Mutations at the interface between an antibody Fv and an Alcanivorax DUF465 protein

The target, a DUF465 domain-containing protein from Alcanivorax, has the sequence: MLGENHSIHHEFPDLHEKIDLLSREDPVFREQILEHDKLDKQIRGLEMRESPVADAQMETMKHQRLQLKDHIYQRLMRTD

The starting antibody Fv, numbered sequentially along each chain, is: VH: QVQLQQPGAELVKPGASVKLSCKASGYTRPFSAIHWVKQRPGRGLEWIGRIMLLTGSTAYNEKFKSKATLQVDKPSSTAYMQLSSLTSEDSAVYYCARIEYILTPFLQYWGQGTTLTVSS VL: QAVVTQESALTTSPGETVTLTCRSSTGAVTTRNWVNWVQEKPDHLFTGLIGGTSNRVPGVPARFSGSLIGDKAALTITGGQTEDEAIYFCALYLSSTLVFGGGTKLTVL

Predicted complex (target, then binder):
């Protein structure tokens, strides 16, 4: 869906407590969350424009958002 | 192999501004940040700030917030640091450094530094 | 203001093991501080050695290792060599900023 929010909290609704805990305890993890959510906001901005140039840029950014999301998820699944 | 190219020297007058460049060449990862570091003789290293290449997000050392502005030109893989209202205290060697791994502060690759001289 | 403290100077000999330490004024150093170790050689030649406490940068000799010892970060050079004579900086991620130590001058005699 165009303009849909893919923030980390929206993507992992059952993990809010762990996301918040790790963000307080690990400032690098917090920066990864913020970077992901900023990238998500930039993607939503391009979707609102619906231009041909933005389509190629947006697909690259969506791939990068997915890579960040997967990295964040793997950190959330670690028990250390 | 990642290389960070910086001009060797800049000479500027007090009160002026200067824009220092840091061009990344070779293989680069999309989730890199460019960090900027100041070195004066006998003063060690001071972290100025960093800019995320992917989103342009910046973070600054509070000491440098009014002095430095970080920018990136994504097509050329070039980071810039503008220093304003220059004084003799700004005379130093300025390094850019970056990491190869996702958004960690892992200062793996360093440029050779730009020597900035602020002289009347 | 967070202060990161390192030994100002250490002396070792070729083949010996030496350990450099890095202490934070804010408390014990942990993996959450994302410790970096960097080497400065003459003519402002900076090389990253260790990131994330113990992760060796690719291409860095295996004699360099990073760890946490007690409340400090440590860089250990096992079987040091004459070319290891340099200044070594640690950097800690503290309160969303990167804070450098004062550097340790390592002399290899």
């Amino acid at each position: 869906m165009l303009g849909e929010n893919h923030s980390i909290h929206h993507e992992f609704p059952d993990l809010h407590e762990k996301i918040d805990l790790l963000s307080r305890e690990d400032p690098v993890f917090r920066e990864q969350i913020l970077e992901h959510d900023k990238l998500d906001k930039q993607i939503r901005g391009l979707e609102m424009r619906e231009s041909p140039v933005a389509d190629a840029q947006m697909e690259t950014m969506k791939h990068q958002r997915l890579q960040l999301k997967d990295h964040i998820y793997q950190r959330l699944m670690r028990t250390d | 192999q990642v290389q960070l190219q910086q001009p060797g020297a800049e000479l500027v007058k007090p009160g002026a501004s200067v824009k220092l460049s840091c061009k990344a060449s070779g293989y680069t990862r999309p989730f890199s940040a460019i960090h900027w570091v100041k070195q004066r003789p006998g003063r060690g290293l001071e972290w100025i700030g960093r800019i995320m290449l992917l989103t342009g997000s910046t973070a600054y050392n509070e000491k440098f917030k009014s002095k430095a502005t970080l920018q990136v030109d994504k097509p050329s893989s070039t980071a810039y640091m503008q220093l304003s209202s220059l004084t003799s205290e700004d005379s130093a060697v300025y390094y850019c450094a970056r990491i190869e791994y996702i958004l960690t502060p892992f200062l793996q690759y360093w440029g050779q530094g730009t020597t900035l001289t602020v002289s009347s | 203001q967070a202060v990161v403290t390192q030994e100002s100077a250490l002396t070792t000999s070729p083949g010996e093991t030496v350990t450099l330490t890095c202490r934070s004024s804010t408390g014990a150093v942990t993996t959450r501080n994302w410790v970096n170790w960097v080497q400065e050689k003459p003519d402002h030649l900076f090389t990253g050695l260790i990131g994330g406490t113990s992760n060796r940068v690719p291409g860095v000799p295996a004699r360099f290792s990073g760890s946490l010892i007690g409340d400090k970060a440590a860089l250990t050079i096992t079987g040091g060599q004459t070319e290891d004579e340099a200044i070594y900086f640690c950097a800690l991620y503290l309160s969303s900023t990167l804070v450098f130590g004062g550097g340790t001058k390592l002399t290899v005699l």

Structures and binding effects throughout are computational judgments drawn from predicted complexes, with nothing measured. The site is largely helical and mixes charged with nonpolar residues. Initially, heavy-chain Phe31 and Ile102 lie against target Leu68, heavy-chain Arg50 forms a salt bridge with target Glu31, and heavy-chain Thr55 hydrogen-bonds to target Glu35 and Gln42. Light-chain Trp34 and Tyr93 cover target Val28.

Judged against the starting design, heavy-chain M52F confers much improved predicted binding. The methionine in CDR-H2 touches only target Glu35, whereas phenylalanine also reaches Glu31, and heavy-chain Phe31 gains contact with target Gln32, His71 and Ile72. A broad, rigid ring probably covers the aliphatic stems of the glutamates better than a flexible side chain does. The mutation is carried forward.

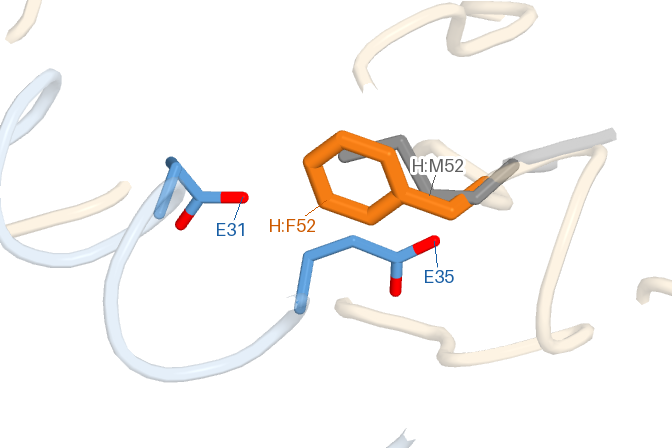
Heavy-chain M52F beside target Glu31 and Glu35, with the old side chain gray, the new one orange and target residues blue. Dashes in these pictures mark polar contacts in a single prediction; some don't hold up in repeat predictions, and the text doesn't count them.

The next mutant combines heavy-chain P30I, F52M and I102L, and predicted binding declines. Ile30 lacks the proline's contact with target Leu68, Met52 gives up target Glu31, and Leu102 adds a backbone hydrogen bond to target His71. Reversing the earlier gain at position 52 is a plausible cause, although the three effects cannot be separated.

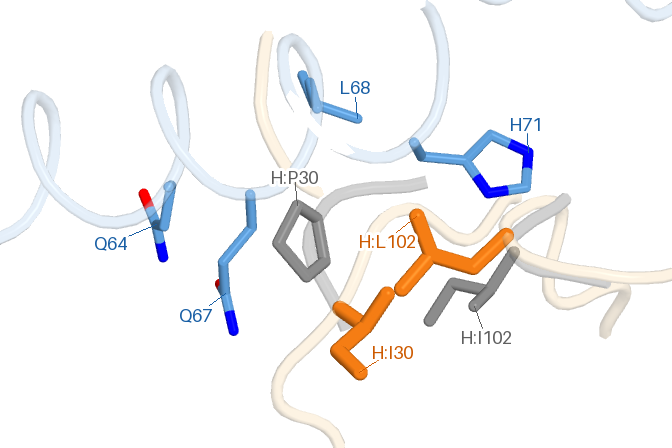
Heavy-chain P30I and I102L with target Gln64, Gln67, Leu68 and His71.

Grafting heavy-chain F52S and S57D and light-chain Y93G onto the best design so far greatly loosens its predicted grip. The mutant cannot be placed reliably, so its contacts are unknown. It discards the rings that rested on target Glu31, Glu35 and Pro27 and introduces an acid near Glu35, any of which could be costly.

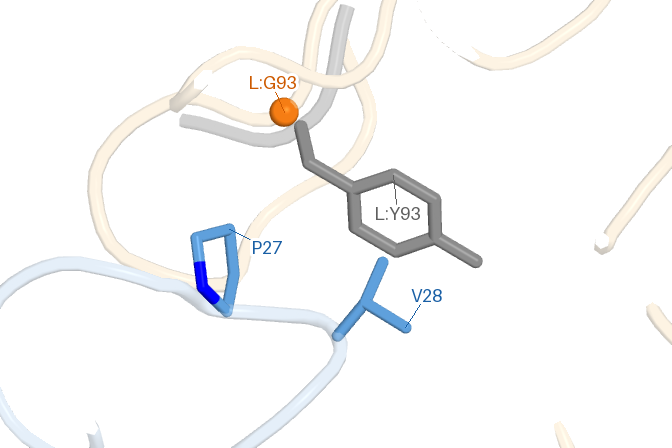
Light-chain Y93G overlaid on the earlier design's pose, with target Pro27 and Val28.

Relative to the best design so far, heavy-chain P30K, R50N and P105N sharply diminish predicted binding. Again no dependable arrangement emerges. The prolines had touched target Leu68 and Val28, and asparagine cannot reproduce the arginine's salt bridge to target Glu31, but blame cannot be assigned to one mutation.

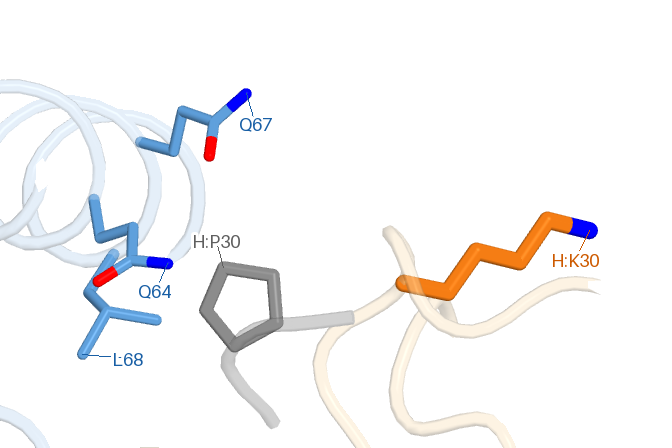
Heavy-chain P30K overlaid on the earlier design's pose, with target Gln64, Gln67 and Leu68.

Heavy-chain Y101F removes a hydroxyl from CDR-H3, and the computed outcome is a decline. Phenylalanine keeps the contact with target Glu31 and the backbone hydrogen bond to target Gln32, but leaves target Val28. Heavy-chain Phe31 also shifts toward target Gln64, away from Gln32, Glu35 and His71. The hydroxyl may help seat the ring, so Tyr101 stays.

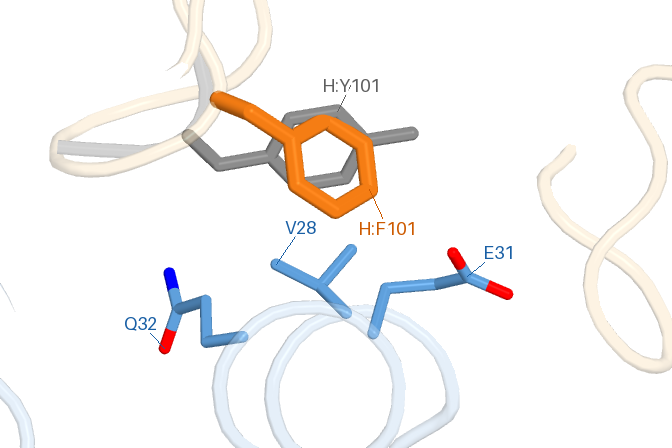
Heavy-chain Y101F with target Val28, Glu31 and Gln32.

Introducing heavy-chain F52M, G56D and P105A greatly weakens the modelled hold on the target. Ala105 still meets target Val28, and position 56 makes no lasting contact before or after. Met52 loses target Glu31, while heavy-chain Phe31 loses target Gln32, His71 and Ile72. This undoes the contacts gained with Phe52, though the other mutations may contribute.

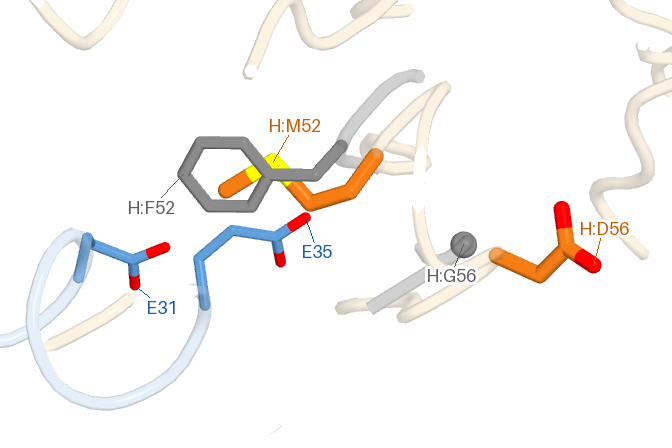
Heavy-chain F52M and G56D with target Glu31 and Glu35.

Judged against the best design so far, heavy-chain P30T, F52I and T55Q confer far poorer predicted binding. The resulting complex is too uncertain to interpret. Thr55 had hydrogen-bonded to target Glu35 and Gln42 while nestling against Lys38 and Leu39, a snug position that may not admit the longer glutamine. The Phe52 ring and Pro30 are lost too, which confounds that reading.

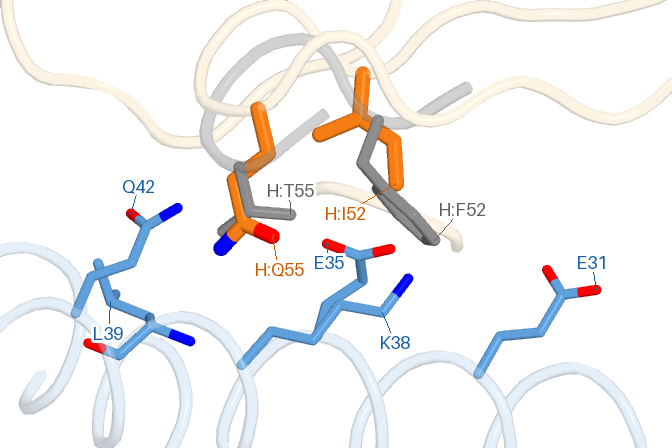
Heavy-chain T55Q and F52I with target Glu31, Glu35, Lys38, Leu39 and Gln42.

Another mutant carries heavy-chain P30I and L103E with light-chain S95G, and predicted binding improves. Ile30 extends the proline's contact from target Leu68 to Gln67. Glu103 forms a salt bridge with target Arg78, where leucine had no stable partner, and Gly95 grazes target Pro27 and Arg30. Heavy-chain Phe31 does lose target Ile72. The charge pair is an attractive explanation, but it is not isolated, and P30I has also appeared in a poorer mutant. All three mutations are retained.

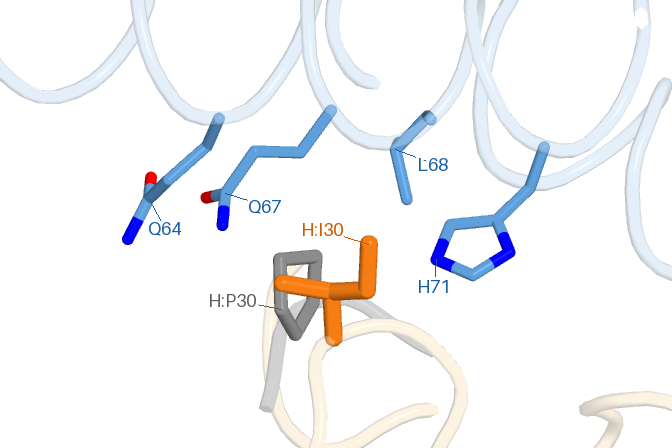
Heavy-chain P30I with target Gln64, Gln67, Leu68 and His71.

Grafting heavy-chain Y101N onto this new best design greatly loosens its predicted grip. Asparagine keeps none of the tyrosine's contacts with target Val28, Glu31 and Gln32, and heavy-chain Phe52 and Phe31 lose target Glu31 and His71, respectively. Together with Y101F, this suggests that both the ring and its hydroxyl matter.

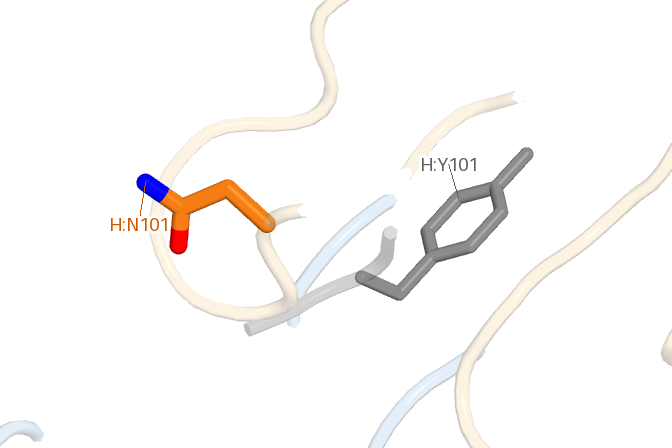
Heavy-chain Y101N, with the old binder overlaid on the new pose and no target residue near enough to draw.

Against the best design so far, heavy-chain R50Y markedly diminishes predicted binding. Tyrosine still touches target Glu31 but cannot pair with its charge. Heavy-chain Phe52 loses that glutamate as well, and heavy-chain Phe31 leaves target His71. New contacts along CDR-H2 apparently fail to compensate for the missing salt bridge.

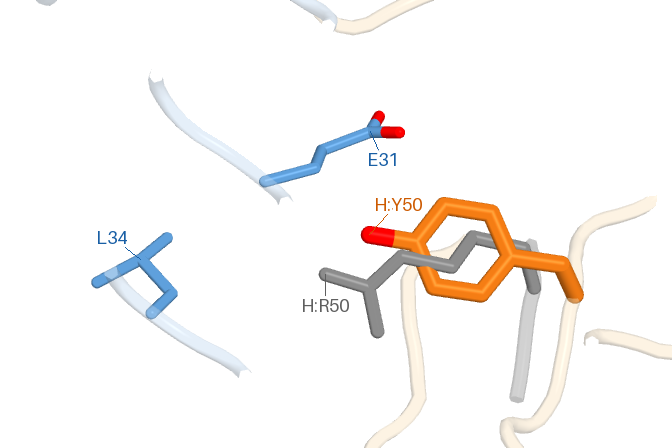
Heavy-chain R50Y with target Glu31 and Leu34.

Heavy-chain S32A is made in CDR-H1, and the computed outcome is a steep decline. Neither residue consistently touches the target, so direct contacts do not explain the result. Heavy-chain Phe31 loses target His71, and heavy-chain Thr55 loses a backbone hydrogen bond to target Glu35, so the serine may support the shape of the loops.

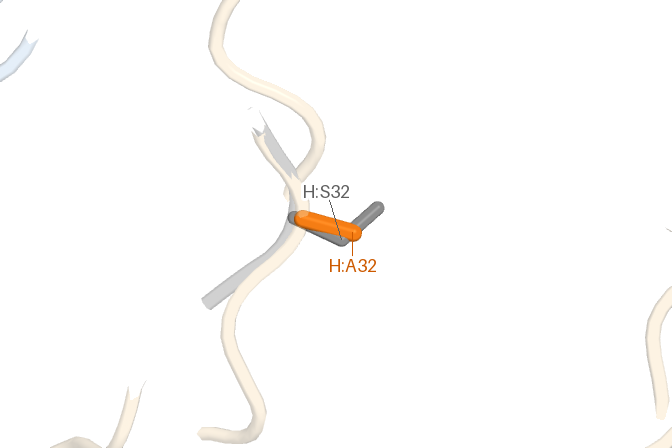
Heavy-chain S32A, with no target residue near enough to draw.

Placing light-chain R32F on the best design so far leaves its predicted grip essentially unchanged. Arginine lies against target Glu25, and phenylalanine touches both Glu25 and Asp26. This edge of the site seems to accept either side chain, and the arginine is kept.

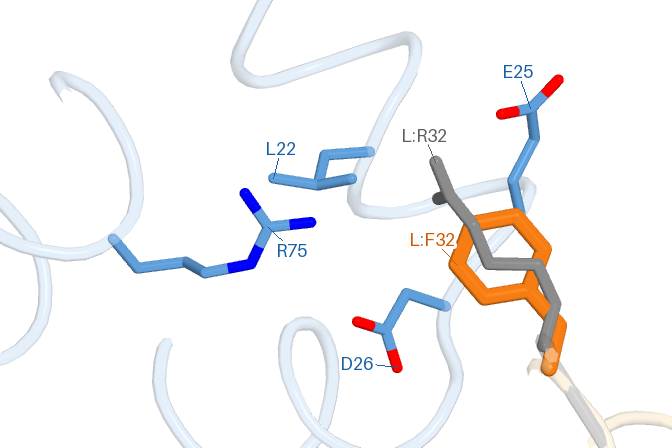
Light-chain R32F with target Leu22, Glu25, Asp26 and Arg75.

Compared with the best design so far, heavy-chain I30F and T55K with light-chain Y93F confer much weaker predicted binding. No trustworthy pose is obtained. Lysine would replace the compact hydrogen-bonding threonine and put a positive charge near target Lys38, although the phenylalanines might also disturb packing at target Leu68 and Pro27.

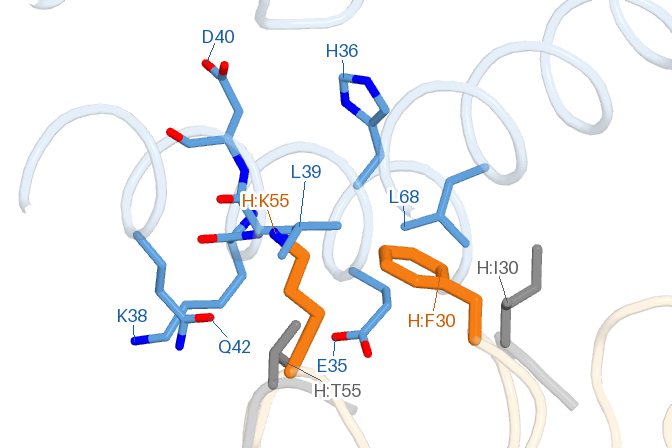
Heavy-chain T55K and I30F overlaid on the earlier design's pose, with target residues including Glu35, Lys38, Leu39, Gln42 and Leu68.

Light-chain S96E is made in CDR-L3, and predicted binding falls sharply. The serine only brushes target Arg30, whereas glutamate forms a salt bridge with it. Across the interface, however, heavy-chain Ile30 loses target Leu68, and heavy-chain Phe31 loses target Gln32 and His71. The new pair may shift the antibody at the expense of more valuable packing.

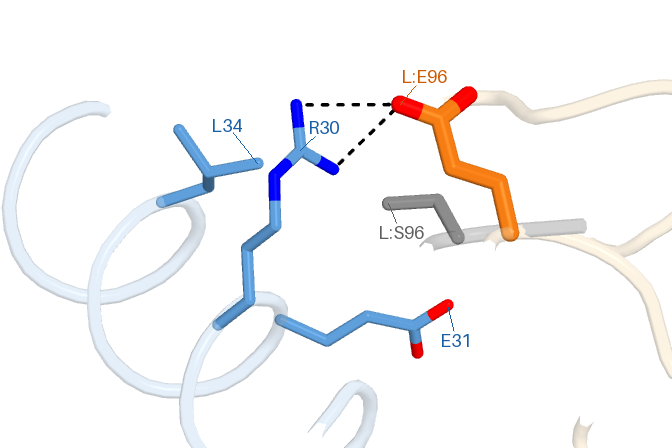
Light-chain S96E with target Arg30, Glu31 and Leu34.

Grafting heavy-chain P105S onto the best design so far improves its predicted grip. Serine makes less contact with target Val28 than proline does, but heavy-chain Phe31 regains target Ile72. A less constrained CDR-H3 may let the interface settle. Alanine and asparagine appear here only alongside other mutations, so whether serine itself is needed remains open. The mutation is kept.

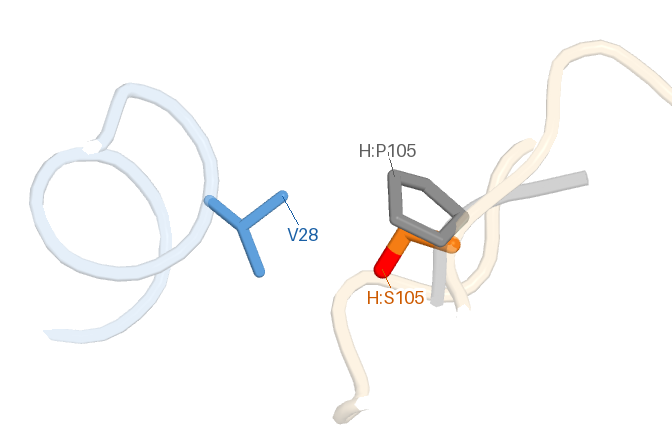
Heavy-chain P105S with target Val28.

The best design overall carries heavy-chain P30I, M52F, L103E and P105S and light-chain S95G. Its interface is modelled with confidence, and it is predicted to bind far better than the starting antibody. Its sequence is: VH: QVQLQQPGAELVKPGASVKLSCKASGYTRIFSAIHWVKQRPGRGLEWIGRIFLLTGSTAYNEKFKSKATLQVDKPSSTAYMQLSSLTSEDSAVYYCARIEYIETSFLQYWGQGTTLTVSS VL: QAVVTQESALTTSPGETVTLTCRSSTGAVTTRNWVNWVQEKPDHLFTGLIGGTSNRVPGVPARFSGSLIGDKAALTITGGQTEDEAIYFCALYLGSTLVFGGGTKLTVL

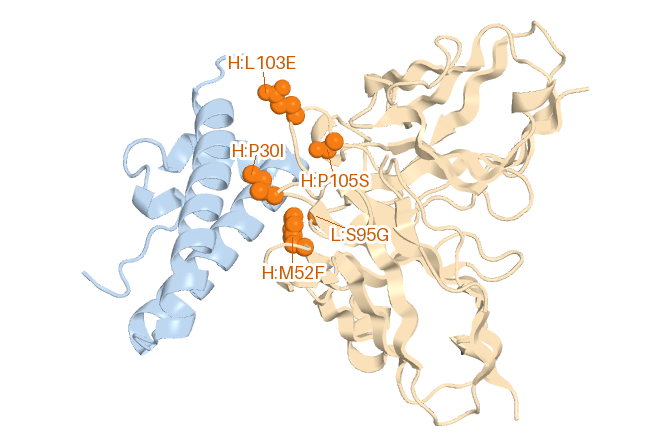
The final complex, with the target pale blue, the binder pale orange and side chains that differ from the start as orange spheres.

For this target, the predictions favor aromatic packing on the helices, supported by well-placed polar contacts. The clearest preferences are heavy-chain Phe52 across target Glu31 and Glu35, Tyr101 against target Val28 and Glu31, and the positive charge of Arg50 opposite target Glu31. Heavy-chain Phe31 is never mutated, but its contact with target His71 disappears in many poorer mutants. Small serines suit heavy-chain positions 32 and 105, probably through loop shape. Evidence from combined mutations also supports a compact hydrogen-bonding threonine at heavy-chain 55, isoleucine at heavy-chain 30, an acid at heavy-chain 103 facing target Arg78, and glycine at light-chain 95. Light-chain Trp34 and Tyr93 cover target Pro27, while light-chain position 32 tolerates arginine or phenylalanine. The predictions disfavor trimming the heavy-chain rings at 52 and 101, removing the Arg50 charge or the Ser32 hydroxyl, and adding a salt bridge, as at light-chain 96, that comes at the cost of heavy-chain packing on target Leu68 and His71.